# Shaping a minibinder against a DUF1330 protein

The target was a DUF1330 domain-containing protein from Pseudomonadota.

Target sequence: MKKGYIIASVNVSDPEAYSTYAQASAIALKANQGIALAKGGQQQILEGMAGARSVILEFPSYALAVAYYQSIEYQTAKGHRLNAAVANIIAVEGS

Starting minibinder: NKKLSSKELKAYRKRVKKLIDEISKMLKEIFAKDDDKNIDLKKELKEDLKELKKNFKNVKGSRDEQQWNSLENNAKVAHHETKKFLKQ

The two are predicted to dock like this:
């Protein structure tokens, strides 16, 4: 079965509020069988524009990646980052 | 992309090192409590610290502001996560 991914590029302006979001969203991640492949690791912008923090999450399917984002647990956690970060987030199906 | 002066580089190194050292100290306190609360989160925080230390070593000589800003920002997030765990 093809995996599903959440790929996020984030600029954090309020690290304290963002940390609350990060901890709350981990519950939704586990509930949808997601794992973090990259979360705030070393990065270099090689071309174009991106945030200072990158996140890659892997799920057993594209549907579970989308369900993670749409879950009540994640949407509640999202409230903590609305004034703490600017995020570009996509769901993408793997090969 | 801005190239850091020597003064700016030293300032970044000092701030990031302080954050990493504080996270390390707090994690020692967290693991010393010997409770099983949120064991998965404890392990995640420990792995985050290992990654921060590795990244600090990798970028220590870099004059690239984006690399330092990314490292400092991620260290601040981890610092707050660790502090919240310790206060619970």
């Amino acid at each position: 079965m093809k995996k599903g991914y959440i790929i996020a590029s984030v600029n954090v302006s309020d690290p304290e509020a963002y940390s609350t979001y990060a901890q709350a969203s981990a519950i939704a991640l586990k509930a949808n069988q997601g794992i973090a492949l990259a979360k705030g690791g070393q990065q270099q912008i090689l071309e174009g524009m991106a945030g200072a923090r990158s996140v890659i999450l892997e799920f057993p399917s594209y549907a579970l990646a989308v369900a993670y984002y749409q879950s009540i647990e994640y949407q509640t956690a999202k409230g903590h980052r609305l004034n703490a970060a600017v995020a570009n987030i996509i769901a993408v199906e793997g090969s | 992309n801005k190239k850091l002066s020597s003064k700016e580089l030293k300032a970044y190194r000092k701030r990031v090192k302080k954050l990493i050292d504080e996270i390390s100290k707090m994690l020692k306190e967290i693991f010393a409590k010997d409770d099983d609360k949120n064991i998965d989160l404890k392990k995640e925080l420990k792995e985050d610290l290992k990654e921060l230390k590795k990244n600090f070593k990798n970028v220590k000589g870099s004059r690239d502001e984006q690399q330092w800003n990314s490292l400092e920002n991620n260290a601040k997030v981890a610092h707050h996560e660790t502090k919240k765990f310790l206060k619970q």

All structures and changes in binding were computed predictions, and none was checked by experiment.

## The middle of binder helix 3

Trial 1 made the replacements E44Q+N55G+S70F+V77L, and predicted recognition of the target deteriorated sharply relative to the parent sequence, meaning the best design so far. Binder Glu44 had formed a salt bridge with target Lys39, while Asn55 had rested against target Gln42 and Ser70 had hydrogen-bonded to the backbone of target Ala52. Binder Val77 had sat among target Pro15, Tyr18 and Ser19. The variant could not be placed reliably, so its new contacts were unknown.

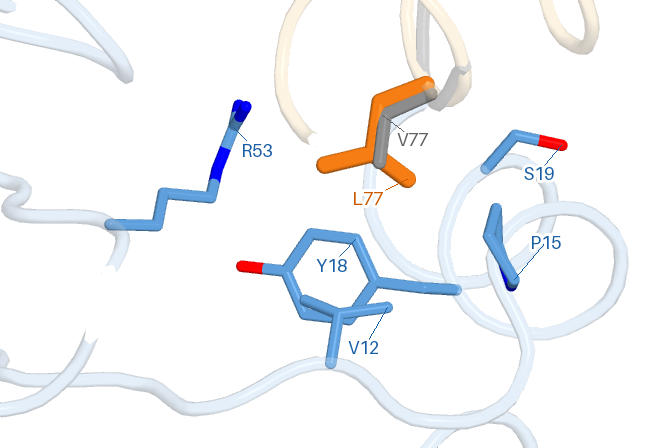
V77L overlaid on the parent pose near target Pro15, Tyr18 and Ser19, with the old side chain gray, the new one orange and target residues blue. In every panel, a dashed line is a polar contact in that particular model; the description keeps to bonds found in a majority of the models.

For trial 2, E51R+N58Q+V77R+H80N, the prediction was much weaker binding. Binder Asn58 had hydrogen-bonded to target Gln42 and His80 had lain against target Pro15 and Glu16, whereas Glu51 had only grazed the surface. No dependable complex emerged. A long, charged arginine plausibly fitted poorly where valine had been, although its effect was not isolated.

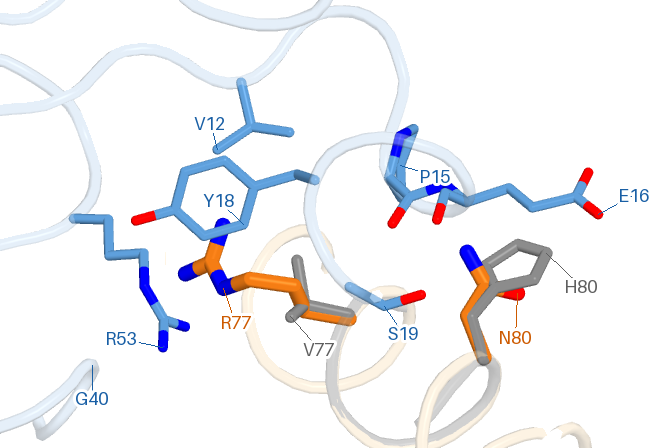
V77R+H80N overlaid on the parent pose beside target Pro15, Glu16, Tyr18 and Arg53.

Relative to the parent sequence, D40S+D48Y+V77T in trial 3 was predicted to weaken the association greatly. The binder's placement became uncertain. Serine could not reproduce the salt bridge from binder Asp40 to target Lys30, and tyrosine added bulk where Asp48 had skimmed target Lys39. Threonine kept valine's shape but exchanged a methyl for a hydroxyl, which is costly to bury without a partner.

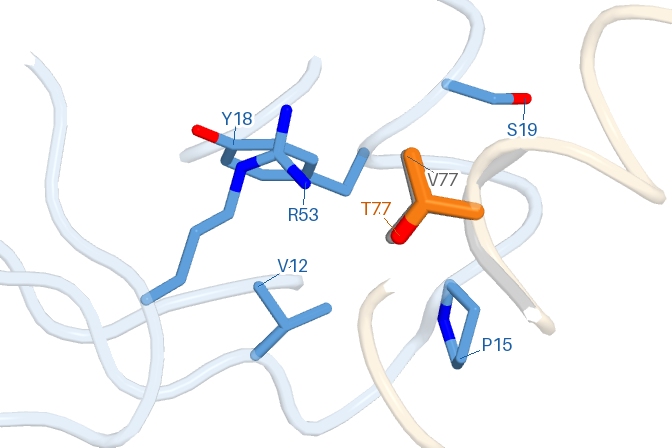
V77T overlaid on the parent pose among target Val12, Pro15, Tyr18, Ser19 and Arg53.

## Around target Lys39 and Gln23

With E44D+E81R in trial 4, recognition was expected to deteriorate. Binder Asp44 preserved the salt bridge to target Lys39. Binder Arg81 still touched target Ser19, but lost glutamate's contacts with target Gln23 and brought a positive charge near Lys39, suggesting repulsion. Elsewhere, binder Lys84 let go of target Ser19 and Thr20, while binder Leu41 reached Gln23.

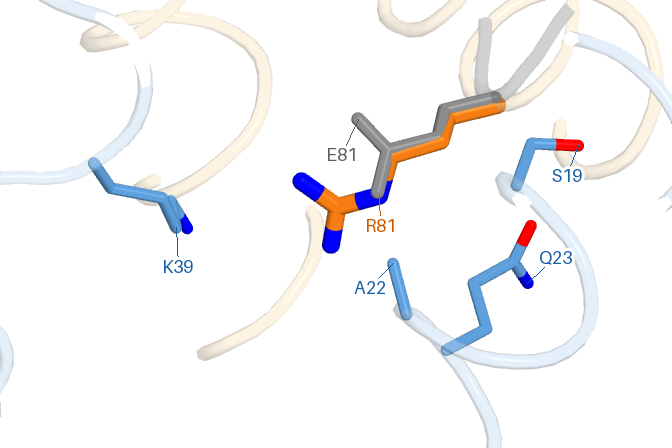
E81R with target Ser19, Ala22, Gln23 and Lys39.

## The patch around target Pro15 and Tyr18

For trial 5, N58D+V77I+H80Y, the prediction was improved binding, and this variant became the parent sequence. Binder Ile77 kept valine's partners and also reached target Val12 and Arg53. Binder Asp58 retained the hydrogen bond to target Gln42, and Tyr80 covered target Pro15 and Glu16 as histidine had, though Lys84 lost contact with target Ser19. Fuller packing by isoleucine was a reasonable explanation, but any of the three replacements could have contributed.

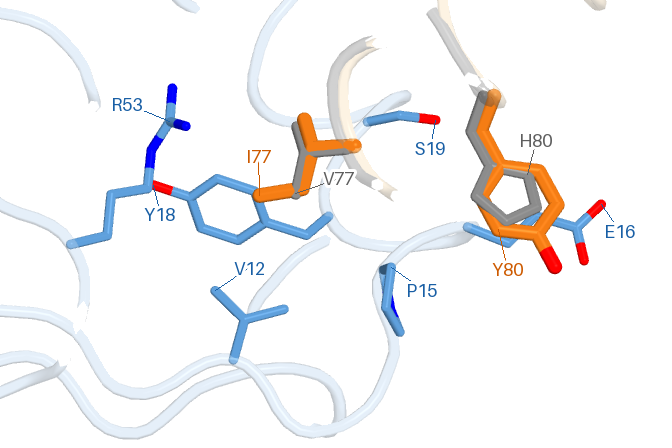
V77I+H80Y with target Val12, Pro15, Glu16, Tyr18 and Arg53.

Against this new parent, D58S+N74H+I77F in trial 6 greatly weakened the modelled association. Binder Asn74 had hydrogen-bonded to both the target's Gly40 backbone and its Arg53, and binder Asp58 to target Gln42. Rings at binder positions 74 and 77 may have crowded the interface, but there was no trustworthy structure to confirm it.

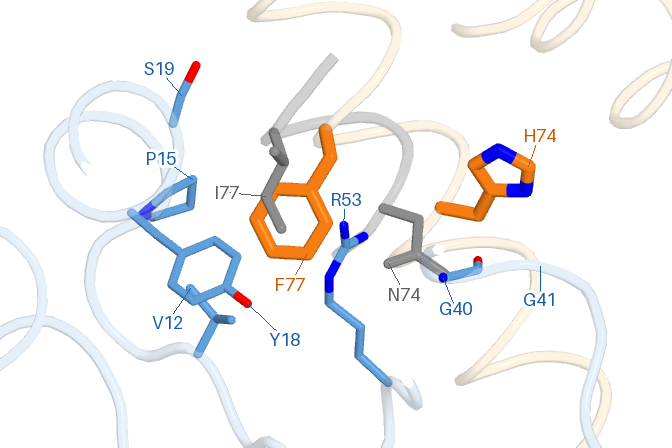
N74H+I77F with target Pro15, Tyr18, Gly40 and Arg53.

When I77L was made alone in trial 7, predicted recognition deteriorated sharply. Binder Leu77 still met target Tyr18, Ser19 and Arg53, but no longer Val12 or Pro15. Binder Lys76 also left Pro15, while Gln66 picked up target Ile45. Leucine and isoleucine are equal in size and similarly hydrophobic, so the result pointed to shape: this patch seemed to suit a nonpolar side chain that branches close to the backbone.

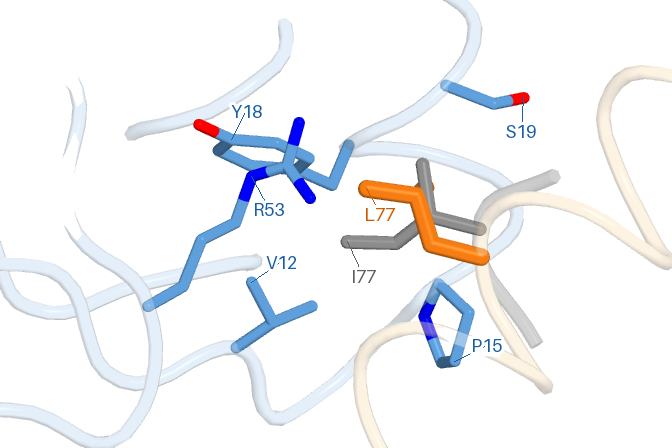
I77L among target Val12, Pro15, Tyr18, Ser19 and Arg53.

## The target loop from Gly40 to Gln42

For V59L in trial 8, the computed verdict was improved binding, and the replacement was carried forward. Binder Val59, in helix 2, had only brushed target Gln42, and Leu59 made no lasting contact with the target. The contacts did not explain the gain.

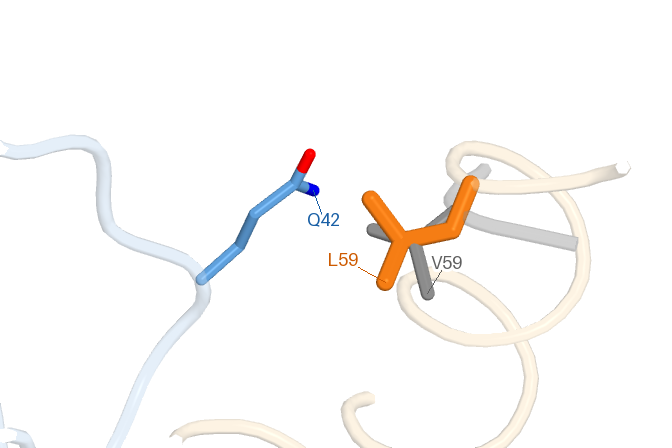
V59L near target Gln42.

Compared with the parent sequence, E51A+N74W+Y80L+E81S in trial 9 was predicted to weaken the association severely. No reliable arrangement was found. Binder Glu51 had been peripheral, but Tyr80 and Glu81 had lain along the target helix bearing Pro15 and Gln23. Tryptophan was probably too bulky to stand in for binder Asn74 between target Gly40 and Arg53.

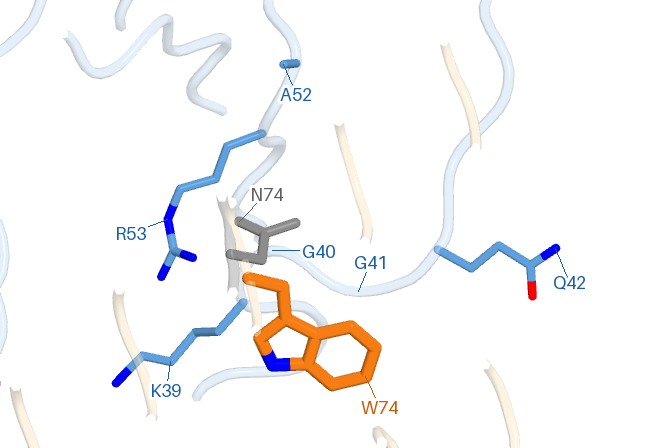
N74W with target Lys39, Gly40, Gly41, Gln42 and Arg53.

## The target strand at Val12

With K60L+N73Q+F85I+K87A in trial 10, recognition was expected to improve, and all four replacements entered the parent sequence. Binder Asn73 had by then hardly touched target Val12 and Ala52. The longer Gln73 lay against target Asn11 and Val12 and hydrogen-bonded to the latter's backbone. Binder Ile85 now grazed target Gln23, while positions 60 and 87 remained without stable contacts. Binder Leu41 and Asn74 also gained packing against target Gln23 and Arg53, respectively, so the benefit may have been distributed.

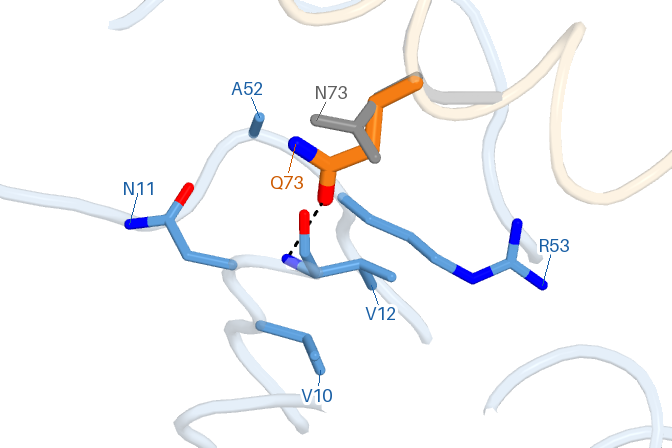
N73Q with target Val10, Asn11, Val12 and Ala52.

For trial 11, Q73Y+N74Q+Y80R, the prediction was far weaker binding. The variant had no well-defined placement. It gave up the binder amide that had met target Val12 and the ring that had covered target Pro15. It also lengthened binder residue 74, possibly disturbing the hydrogen bonds to target Gly40 and Arg53.

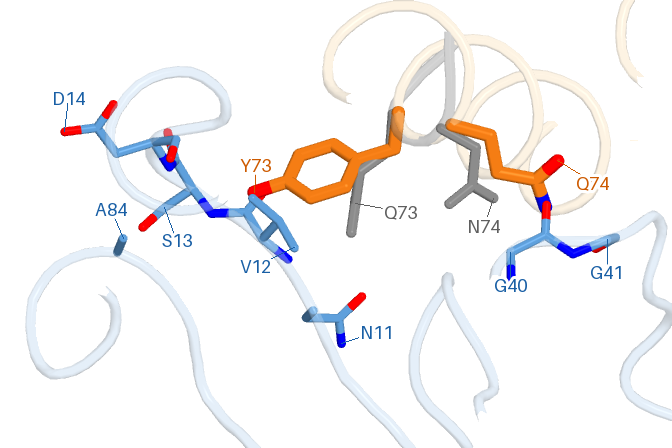
Q73Y+N74Q overlaid on the parent pose near target Asn11, Val12, Gly40 and Gly41.

## Binder helix 2 opposite target Lys39

Relative to the parent sequence, L41M+E44R+Q67S+I77K in trial 12 greatly weakened the computed association. Binder Leu41 had touched target Gln23, and Gln67 had lain at the fringe by target Gln43 and Gln44. No credible complex was obtained, but charge offered an explanation: arginine replaced the acidic partner of target Lys39, and lysine replaced the isoleucine beside target Arg53.

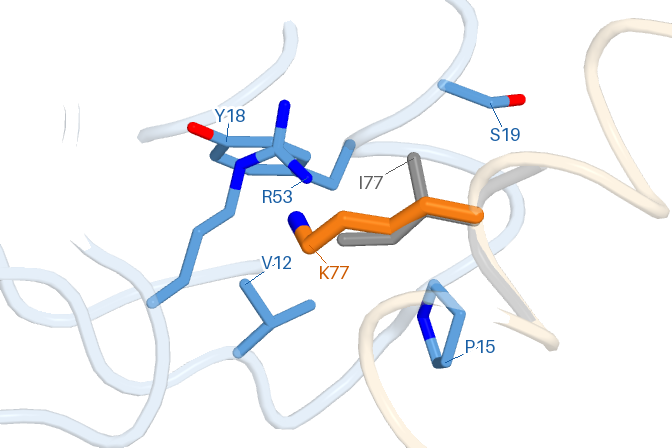
I77K overlaid on the parent pose among target Val12, Pro15, Tyr18 and Arg53.

When E44D+Q73S was made in trial 13, predicted recognition improved, and both replacements were kept. Binder Asp44 maintained the salt bridge to target Lys39, while Ser73 lost glutamine's hydrogen bond and scarcely reached target Val12. These contacts left the gain unexplained, though that bond was evidently dispensable. Since E44D had also appeared in trial 4, E81R became the likelier cause of that earlier loss.

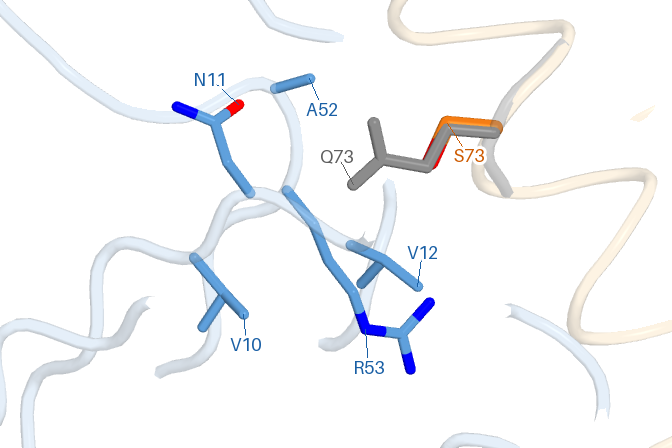
Q73S with target Val10, Asn11, Val12 and Ala52.

## Along the contact face of binder helix 3

For trial 14, D58N+N74D+I77Q+K84T, the computed verdict was weaker binding. The binder settled in a different orientation. Its Asn58 still hydrogen-bonded to target Gln42, and its Asp74 formed a salt bridge with target Arg53 but lost Gly40. Binder Gln77 left isoleucine's patch for target Ala22 and Lys39, and Thr84 lacked lysine's contacts with target Ser19 and Thr20. The new polar interactions apparently did not repay those losses.

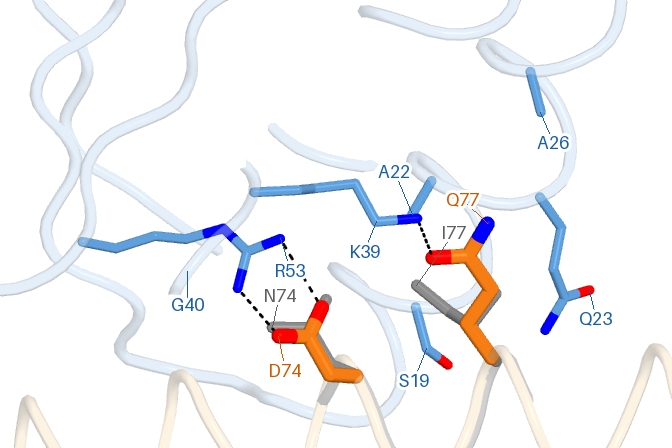
N74D+I77Q, with the parent binder overlaid on the new pose, near target Ala22, Lys39, Gly40 and Arg53.

Against the parent sequence, I77M+E81L in trial 15 was predicted to weaken the association greatly. Flexible binder Met77 lost target Val12, although it made a backbone hydrogen bond with target Ser19. Binder Leu81 kept its packing but lost the backbone hydrogen bond with target Gln23. In helix 2, binder Asp40 and Leu41 parted from target Lys30 and Gln23. New contacts from binder Gln66 to target Ile45, Ala50 and Ala52 seemingly could not compensate.

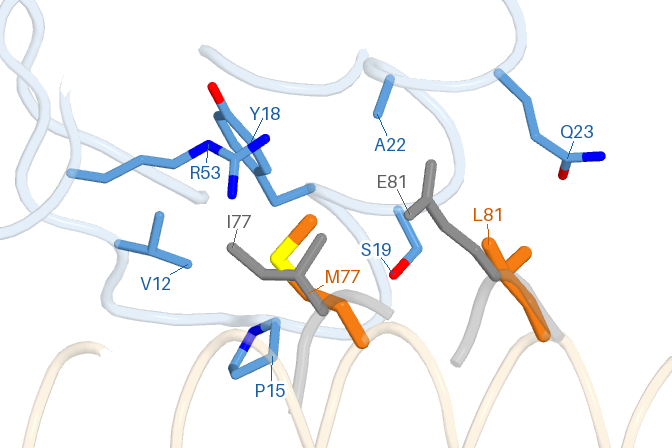
I77M+E81L with target Val12, Pro15, Tyr18, Ser19 and Gln23.

With L41V+N55D+S70V+Y80Q in trial 16, recognition was expected to deteriorate sharply. Binder Asp55 and Gln80 kept their predecessors' partners, but the shorter Val41 no longer reached target Gln23. Binder Val70 touched target Gln43 and Ala52 yet lacked the hydroxyl to bond with the Ala52 backbone. The salt bridge from binder Asp44 to target Lys39 also vanished, along with some packing by binder Asp40 and Asn74, so several losses may have added up.

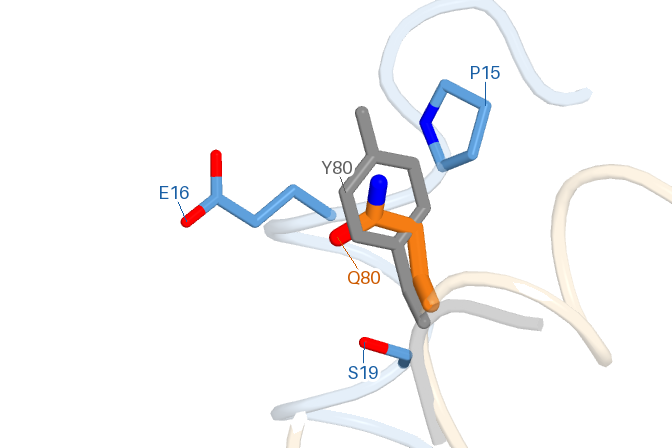
Y80Q with target Pro15, Glu16 and Ser19.

## The interface as a whole

The best design came from trial 13 and was predicted to bind far better than the start, with a confidently modelled interface. It carried E44D+N58D+V59L+K60L+N73S+V77I+H80Y+F85I+K87A.

Final minibinder: NKKLSSKELKAYRKRVKKLIDEISKMLKEIFAKDDDKNIDLKKDLKEDLKELKKNFKDLLGSRDEQQWNSLESNAKIAHYETKKILAQ

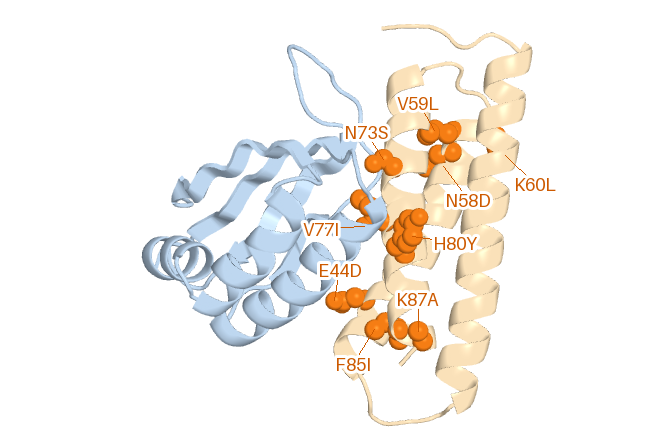
The final complex, with the target pale blue, the binder pale orange and side chains that differ from the start as orange spheres.

In binder helix 3, the predictions favored isoleucine at position 77, against target Val12, Pro15, Tyr18, Ser19 and Arg53. Other preferences at the interface were less certain because they came from combined replacements. Small polar Ser70 and Asn74 bonded to the target backbone, an aromatic ring at 80 covered target Pro15 and Glu16, and binder Glu81, Lys84 and Ile85 followed the target helix from Ser19 to Gln23. Serine sufficed at binder position 73.

In helix 2, the predictions favored acids at 40 and 44 facing target Lys30 and Lys39, leucine at 41 beside target Gln23, and hydrogen-bonding side chains at 55 and 58 for target Gln42. Leucine at 59 helped without a steady contact. They disfavored leucine at 77 most clearly, and also designs with aromatic, flexible, polar or charged residues there, larger side chains at 70 or 74, or positive charge near target Lys39.